Student: The target is a carrier domain-containing protein from Rhodobacterales: MPENTVSDQAMRAFLRSSVARIAKRPVEEIDDETPIQDYGLTSLEVVILSGSLEDEFGLEIDPALVFEFRTIDLVCERLAGDRG

The starting binder is an antibody Fv: VH: QVQLVQSGAELKKPGSSVKVSCKASGYTFTKGFMNWVKQAPGQGLEWIGRIHPGNGETHYNQDFKDKATLTVDKSTNTAYMELSSLRSEDTAVYYCARRINFFLADWGQGTLVTVSS VL: DIQMTQSPSTLSASVGDRVTITCKASENIIILSSWYQQKPGKAPKLLIYGAYILYTGVPSRFSGSGSGTDFTLTISSLQPDDFATYYCGQGLTRPGTFGQGTKVEVK

The predicted pose of the binder on its target:
Amino acid sequence: MPENTVSDQAMRAFLRSSVARIAKRPVEEIDDETPIQDYGLTSLEVVILSGSLEDEFGLEIDPALVFEFRTIDLVCERLAGDRG
Amino acid sequence: QVQLVQSGAELKKPGSSVKVSCKASGYTFTKGFMNWVKQAPGQGLEWIGRIHPGNGETHYNQDFKDKATLTVDKSTNTAYMELSSLRSEDTAVYYCARRINFFLADWGQGTLVTVSS
Amino acid sequence: DIQMTQSPSTLSASVGDRVTITCKASENIIILSSWYQQKPGKAPKLLIYGAYILYTGVPSRFSGSGSGTDFTLTISSLQPDDFATYYCGQGLTRPGTFGQGTKVEVK
């Protein structure tokens, strides 16, 4: 049975929606492979995004990791690895 | 219109326990951490711990790890904090507070717990 | 744990004064500091988050600044409603922590 497929898709959808809202762009313009800051998010907004992700899913995320992994795709891969 | 409504004041004897409730409304209870904060008379704020109602995960201040137990009831949108083995230094106002991102945006009105012999 | 050290502990001021309260974190907290106001018998309320962003409904005479370890709350022209105790806080760690508070009282 696929155990993390729905959770991963939910996480990606949440991140796309959050980036779109912050960047003031339609969600369909948000691409998982484009660096998040290329959409014009400030460093504060990226840190806040990590907090929003924690609140949504009950996670513990080092804000510095969002800067390191830069894209929705890489963030989700890192968090999937942490969940096992 | 987020509201956090706490249970009423408690007068307790040393060695007993108390369970304080915090009923939440105006937001999705399962999305966001509920935090608890202690304020002893005339003193500052001290973070006790937090619980995520969606997955039940808790994080405690080490000073409260053996004192406080945090639980939730998702069916009533209510968070609970139980304090055990009460002592006079546990006399304080206890607040619940909703975390948004990294910040405590919404606070309950506080619950005075008085421990006296 | 990250300790937050506020200064001063007590501040006597008059209406119209510029009031400055500082907070020093024992470790780098980026910009994840916050400021809370508490009046006697009331719950704290959030004033400033992300070091410098005013929370909804907070008067513009309040401002915040800083990053890393050094943070400041400023009230540009103190009003009667501003006599209260102020706390800085950080939410980076689990647990979060608060400064010890600064009481702003009438001179």

Where do they meet?

Tutor: On a mostly helical surface, with a hydrophobic patch around L44, V47 and P63 and an acidic stretch including E54, D55, E56 and the loop residue E60. All structures and binding effects here are computed, not observed. Binder residues carry HC or LC, for heavy or light chain, numbered sequentially along each; unlabelled residues are the target's. Each candidate is compared with the parent, the best design so far.

Student: HC F102, in CDR-H3, rests against V47, G51 and P63, while LC G91 has no lasting contact. Is the predicted effect of HC F102Y/LC G91F on affinity positive, negative or null?

Tutor: Positive, so this becomes the parent. HC Y102 hydrogen-bonds to S50 and the G51 backbone, while LC F91 makes no consistent contact. HC R50 replaces HC H59 as a partner of E60, and LC R94 loses its salt bridge to E54. The new hydroxyl plausibly helps, though neither substitution is isolated.

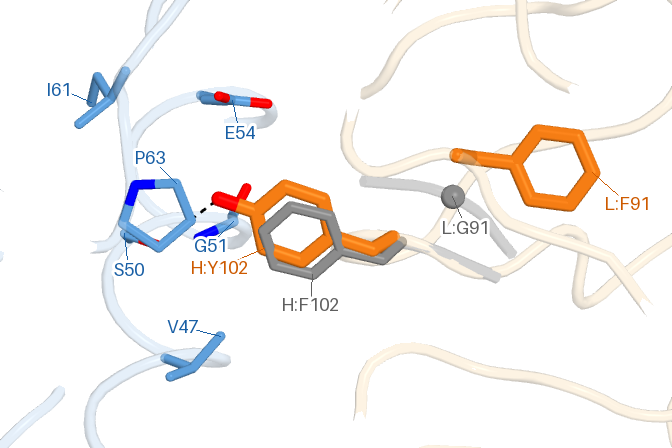
HC F102Y/LC G91F near V47, S50, G51 and P63, with old side chains gray, new ones orange and target residues blue. The close-ups each come from a single predicted structure, whose polar contacts are dashed; the description keeps to bonds found in a majority of the models.

Student: HC H52, in CDR-H2, lies against F57 and G58 and hydrogen-bonds to the D55 and G58 backbones. Does HC H52N make a weaker binder in the predictions?

Tutor: Yes, far weaker, with no reliable placement on the target. Asparagine can hydrogen-bond too, so the ring's reach and packing may be what is missing.

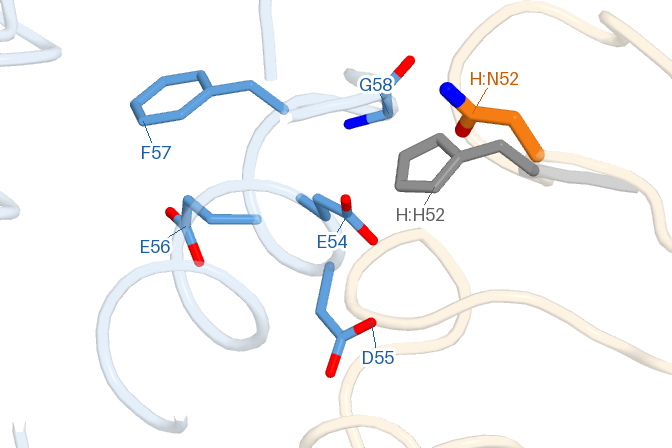
HC H52N, laid onto the parent's pose, near D55, F57 and G58.

Student: HC F33, in CDR-H1, covers G58, and HC G54 grazes E3. How does HC F33L/G54V affect modelled recognition?

Tutor: Recognition suffers badly, and again the pose is uncertain. Leucine may cover the exposed backbone at G58 poorly, or valine may strain CDR-H2; this pair cannot separate the two.

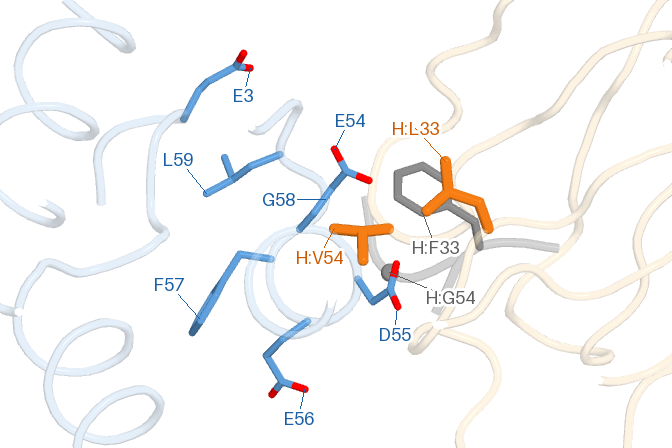
HC F33L/G54V near E3 and G58.

Student: LC R94, in CDR-L3, forms a salt bridge with E60. After LC R94L, is the binder expected to attach better?

Tutor: No, about as before, so the parent stays. Leucine only brushes E60, and the HC R50 salt bridge goes too. These charge pairs apparently contribute little overall.

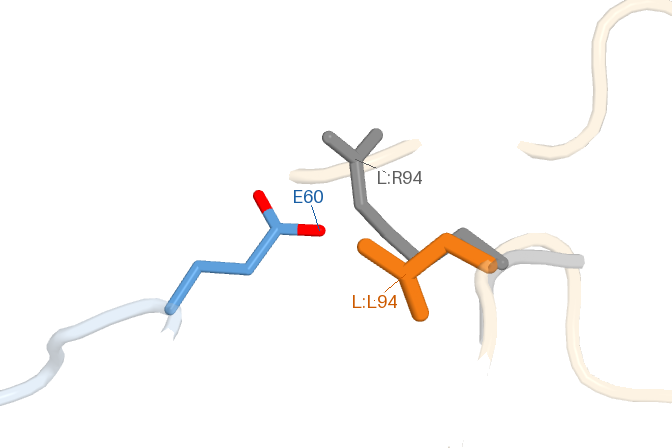
LC R94L beside E60.

Student: HC G32 shares a backbone hydrogen bond with D55, and HC F33 covers G58. Does HC G32S/F33L reduce predicted affinity?

Tutor: Yes, sharply. Both new residues merely skim D55, and HC N55 loses its bond to the F57 backbone. HC F33L now features in two large losses, making it a suspect, though it has a companion each time.

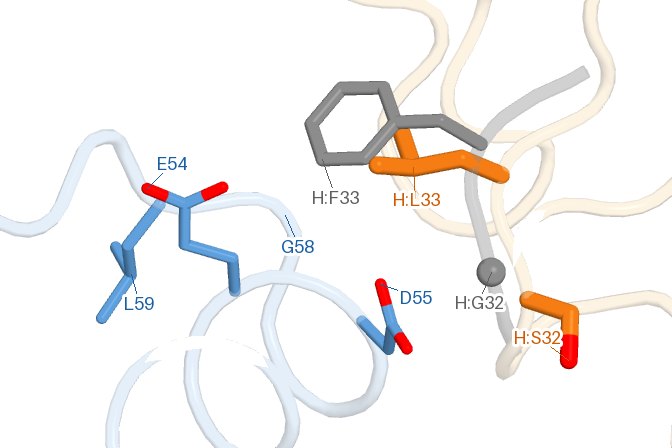
HC G32S/F33L near D55 and G58.

Student: LC I31, in CDR-L1, leans on L44. Is the computed effect of LC I31L positive, negative or null?

Tutor: Positive, and it is carried forward. Leucine also leans on L44, so the contacts don't explain the gain. Perhaps moving the branch away from the backbone improves the fit.

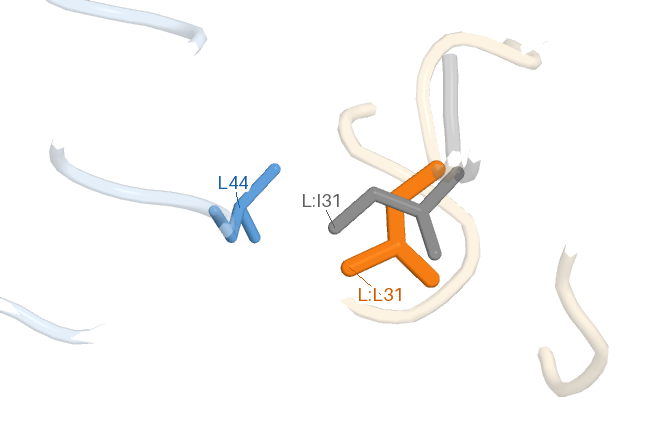
LC I31L beside L44.

Student: HC I100 grazes D55, and LC L32 touches V47. HC N101 meets I48 and hydrogen-bonds to S52 and, through its backbone, D55. Is HC I100V/N101H/LC L32A predicted to bind more weakly?

Tutor: More strongly, in fact, making it the new parent. HC H101 lies across I48, G51 and S52, still bonding to S52 and D55. HC V100 and LC A32 make only glancing contact, but LC I30 gains V66 and F67, and HC Y102 bonds to E54. Histidine may add packing while alanine makes room, but the credit belongs to the set.

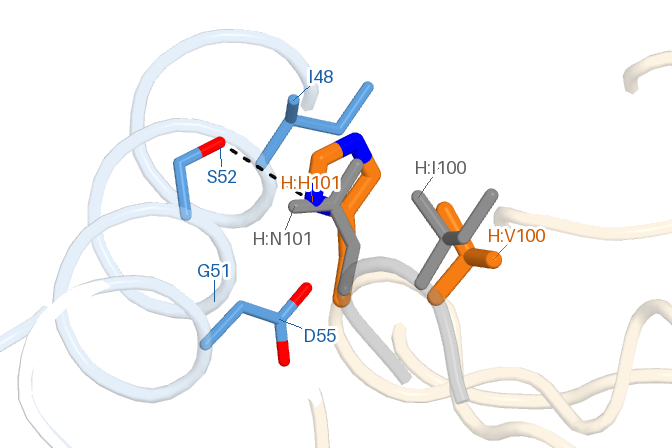
HC I100V/N101H near I48, G51, S52 and D55.

Student: HC Y102 now lies along V47, S50, G51 and E54, hydrogen-bonding to S50 and E54. In CDR-L2, LC G50 grazes L44 and LC Y52 presses on it. What does HC Y102F/LC G50Y/Y52F do to predicted recognition?

Tutor: Recognition suffers. HC F102 keeps the packing but loses both hydrogen bonds. LC Y50 reaches L44 and I48, while LC F52 and LC I53 ease off L44, and HC H101 and LC I30 also lose some packing. The missing hydroxyl or crowding around L44 could be responsible.

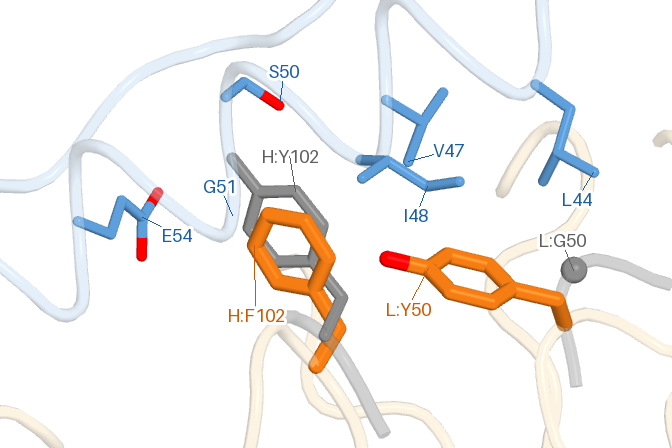
HC Y102F/LC G50Y near L44, I48, S50 and E54.

Student: HC N55 bonds to the F57 and G58 backbones, LC L31 touches S43 and L44, and HC Y102 sits as before. After HC N55S/Y102Q/LC L31Y, does the modelled binder attach better?

Tutor: No, less well. The shorter HC S55 loses its bonds, and LC Y31 keeps only L44. HC Q102 bonds to S50 and the V47 backbone but packs only against V47. Polarity may not replace a ring's broad surface, though any of the three could contribute.

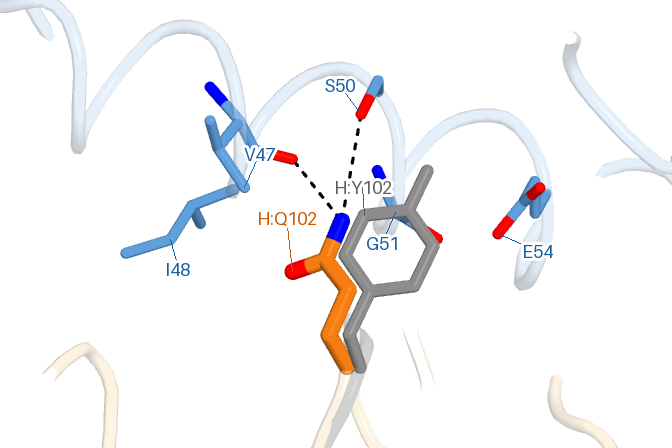
HC Y102Q near V47, S50, G51 and E54.

Student: LC R94 lies against E60 and pairs with its charge. Does LC R94N reduce computed affinity?

Tutor: No, it leaves it about as is. Asparagine hardly reaches E60 and HC R50 loses its salt bridge, while HC H59 packs and hydrogen-bonds there instead. As with leucine, E60 seems not to need a positive partner.

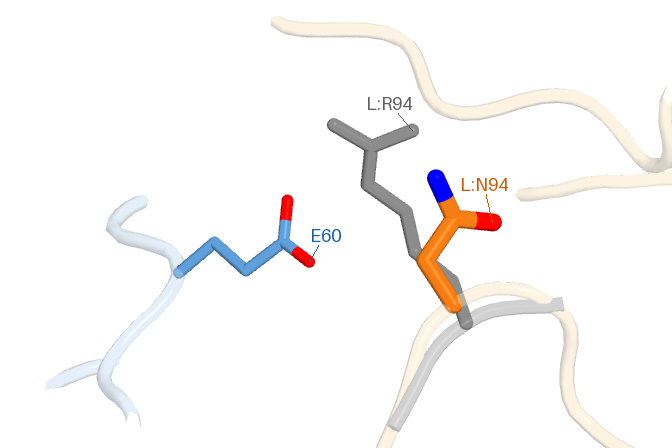
LC R94N beside E60.

Student: LC I30 touches V47, V66 and F67, and LC L31 touches S43 and L44. Is the predicted effect of LC I30P/L31F positive, negative or null?

Tutor: Essentially null, so the parent stays. Proline retains only F67, and phenylalanine keeps both of leucine's partners. This patch seems to accept several hydrophobic shapes, unless opposing effects cancel.

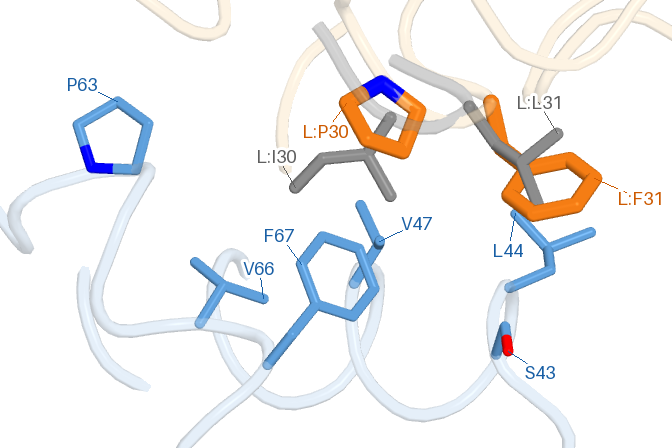
LC I30P/L31F near S43, L44, V47, V66 and F67.

Student: LC A32 only brushes V47. Is LC A32H expected to make a weaker binder?

Tutor: Yes, a weaker one. Histidine sits against V47, and HC H101 gains a bond to the S52 backbone, but LC I30 loses V47 and V66. A bulky polar ring probably displaces a better hydrophobic contact.

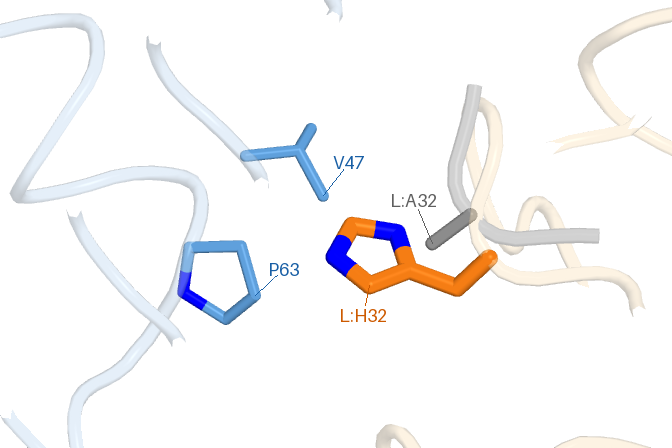
LC A32H near V47 and P63.

Student: HC V100 grazes D55, LC T93 grazes P63, and HC Y102 bonds to S50 and E54. How does HC V100T/Y102F/LC T93E affect modelled recognition?

Tutor: Recognition suffers greatly. HC F102 shifts onto L44, V47 and I48 without those bonds, HC T100 still grazes D55, and LC E93 has no stable contact. HC F33 loses E54, and LC I30 loses V66. The hydroxyl may hold the ring in place, though adding negative charge near an acidic target could also hurt.

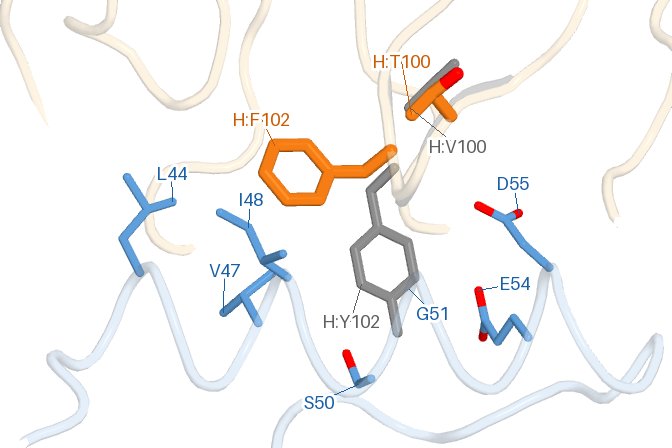
HC V100T/Y102F near L44, V47, I48, S50, E54 and D55.

Student: HC G32 still has its backbone bond to D55. After HC G32K, is attachment predicted to improve?

Tutor: No, it is about as before. Lysine rests on D55 with neither that bond nor a salt bridge, and HC H59 takes over packing against E60 from LC R94. Glycine thus seems dispensable, which adds to the suspicion of HC F33L.

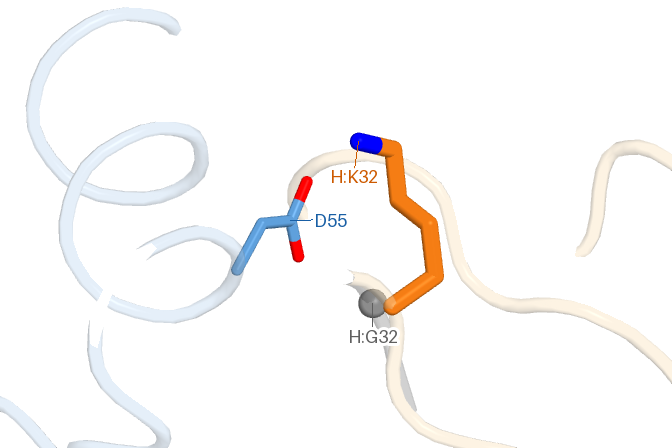
HC G32K beside D55.

Student: HC H52 covers G58 and bonds to the D55 and G58 backbones, while HC R99 forms salt bridges with E54 and D55. Does HC H52Y/R99K reduce predicted affinity?

Tutor: No, it stays about level. Lysine keeps both salt bridges. Tyrosine adds a bond to the E56 backbone and packs more widely, but HC N55 loses its backbone bonds and HC F33 loses E54. Gains and losses may balance. Given the asparagine result, a hydrogen-bonding ring seems to suit HC position 52.

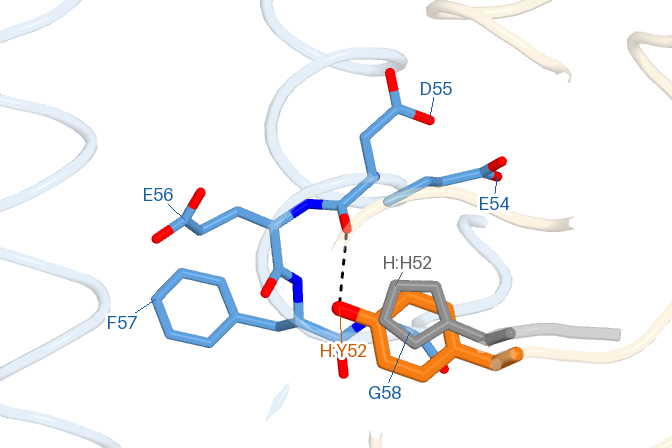
HC H52Y/R99K near E54, D55, E56, F57 and G58.

Student: LC I30 spans V47, V66 and F67. Is the computed effect of LC I30V positive, negative or null?

Tutor: Null, or close to it, so the parent stays. The shorter valine keeps only V47, suggesting that the contacts with V66 and F67 are optional.

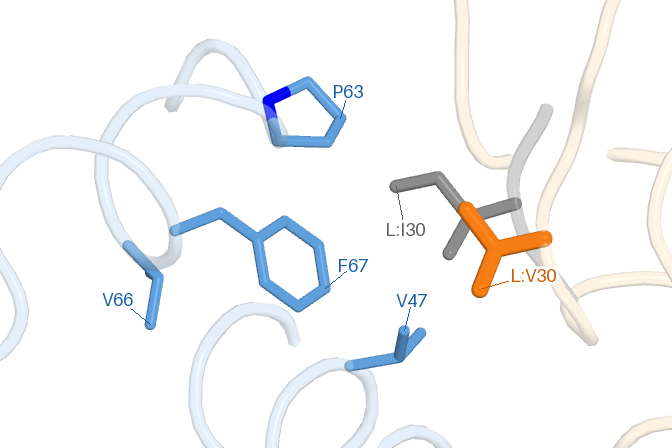
LC I30V near V47, V66 and F67.

Student: Which design comes out best?

Tutor: The one carrying HC I100V/N101H/F102Y and LC I31L/L32A/G91F. It has a confidently modelled interface and is predicted to bind far better than the start.

Its sequence is: VH: QVQLVQSGAELKKPGSSVKVSCKASGYTFTKGFMNWVKQAPGQGLEWIGRIHPGNGETHYNQDFKDKATLTVDKSTNTAYMELSSLRSEDTAVYYCARRVHYFLADWGQGTLVTVSS VL: DIQMTQSPSTLSASVGDRVTITCKASENIILASSWYQQKPGKAPKLLIYGAYILYTGVPSRFSGSGSGTDFTLTISSLQPDDFATYYCGQFLTRPGTFGQGTKVEVK

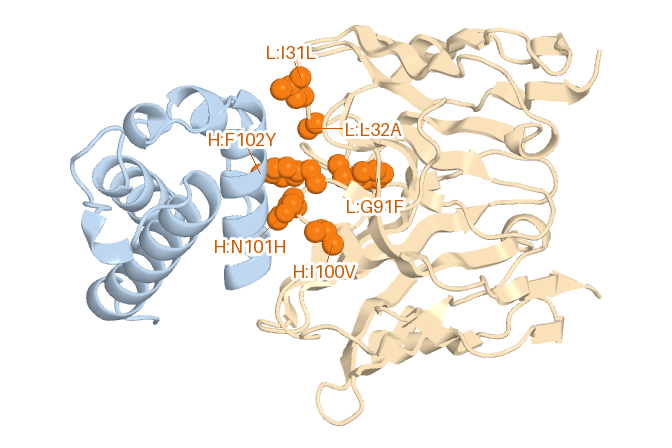
The final complex, with the target pale blue, the binder pale orange and side chains that differ from the start as orange spheres.

Student: What does this target want from a binder?

Tutor: The predictions favor rings that both pack and hydrogen-bond: HC H101 and HC Y102 along the helix from V47 to D55, and histidine or perhaps tyrosine at HC position 52 against the backbone around G58. HC F33 looks worth keeping beside it, although the evidence for HC positions 33, 101 and 102 comes from combined substitutions. E54 and D55 pair with a positive side chain at HC position 99; an uncharged one is untested.

On the hydrophobic patch, the predictions favor LC L31 over isoleucine against L44, and a small LC A32 beside a nonpolar residue at LC position 30. HC position 32 and LC position 94 look tolerant. They argue against HC H52N and LC A32H and, less directly, against HC F33L or giving up either the ring or the hydroxyl of HC Y102.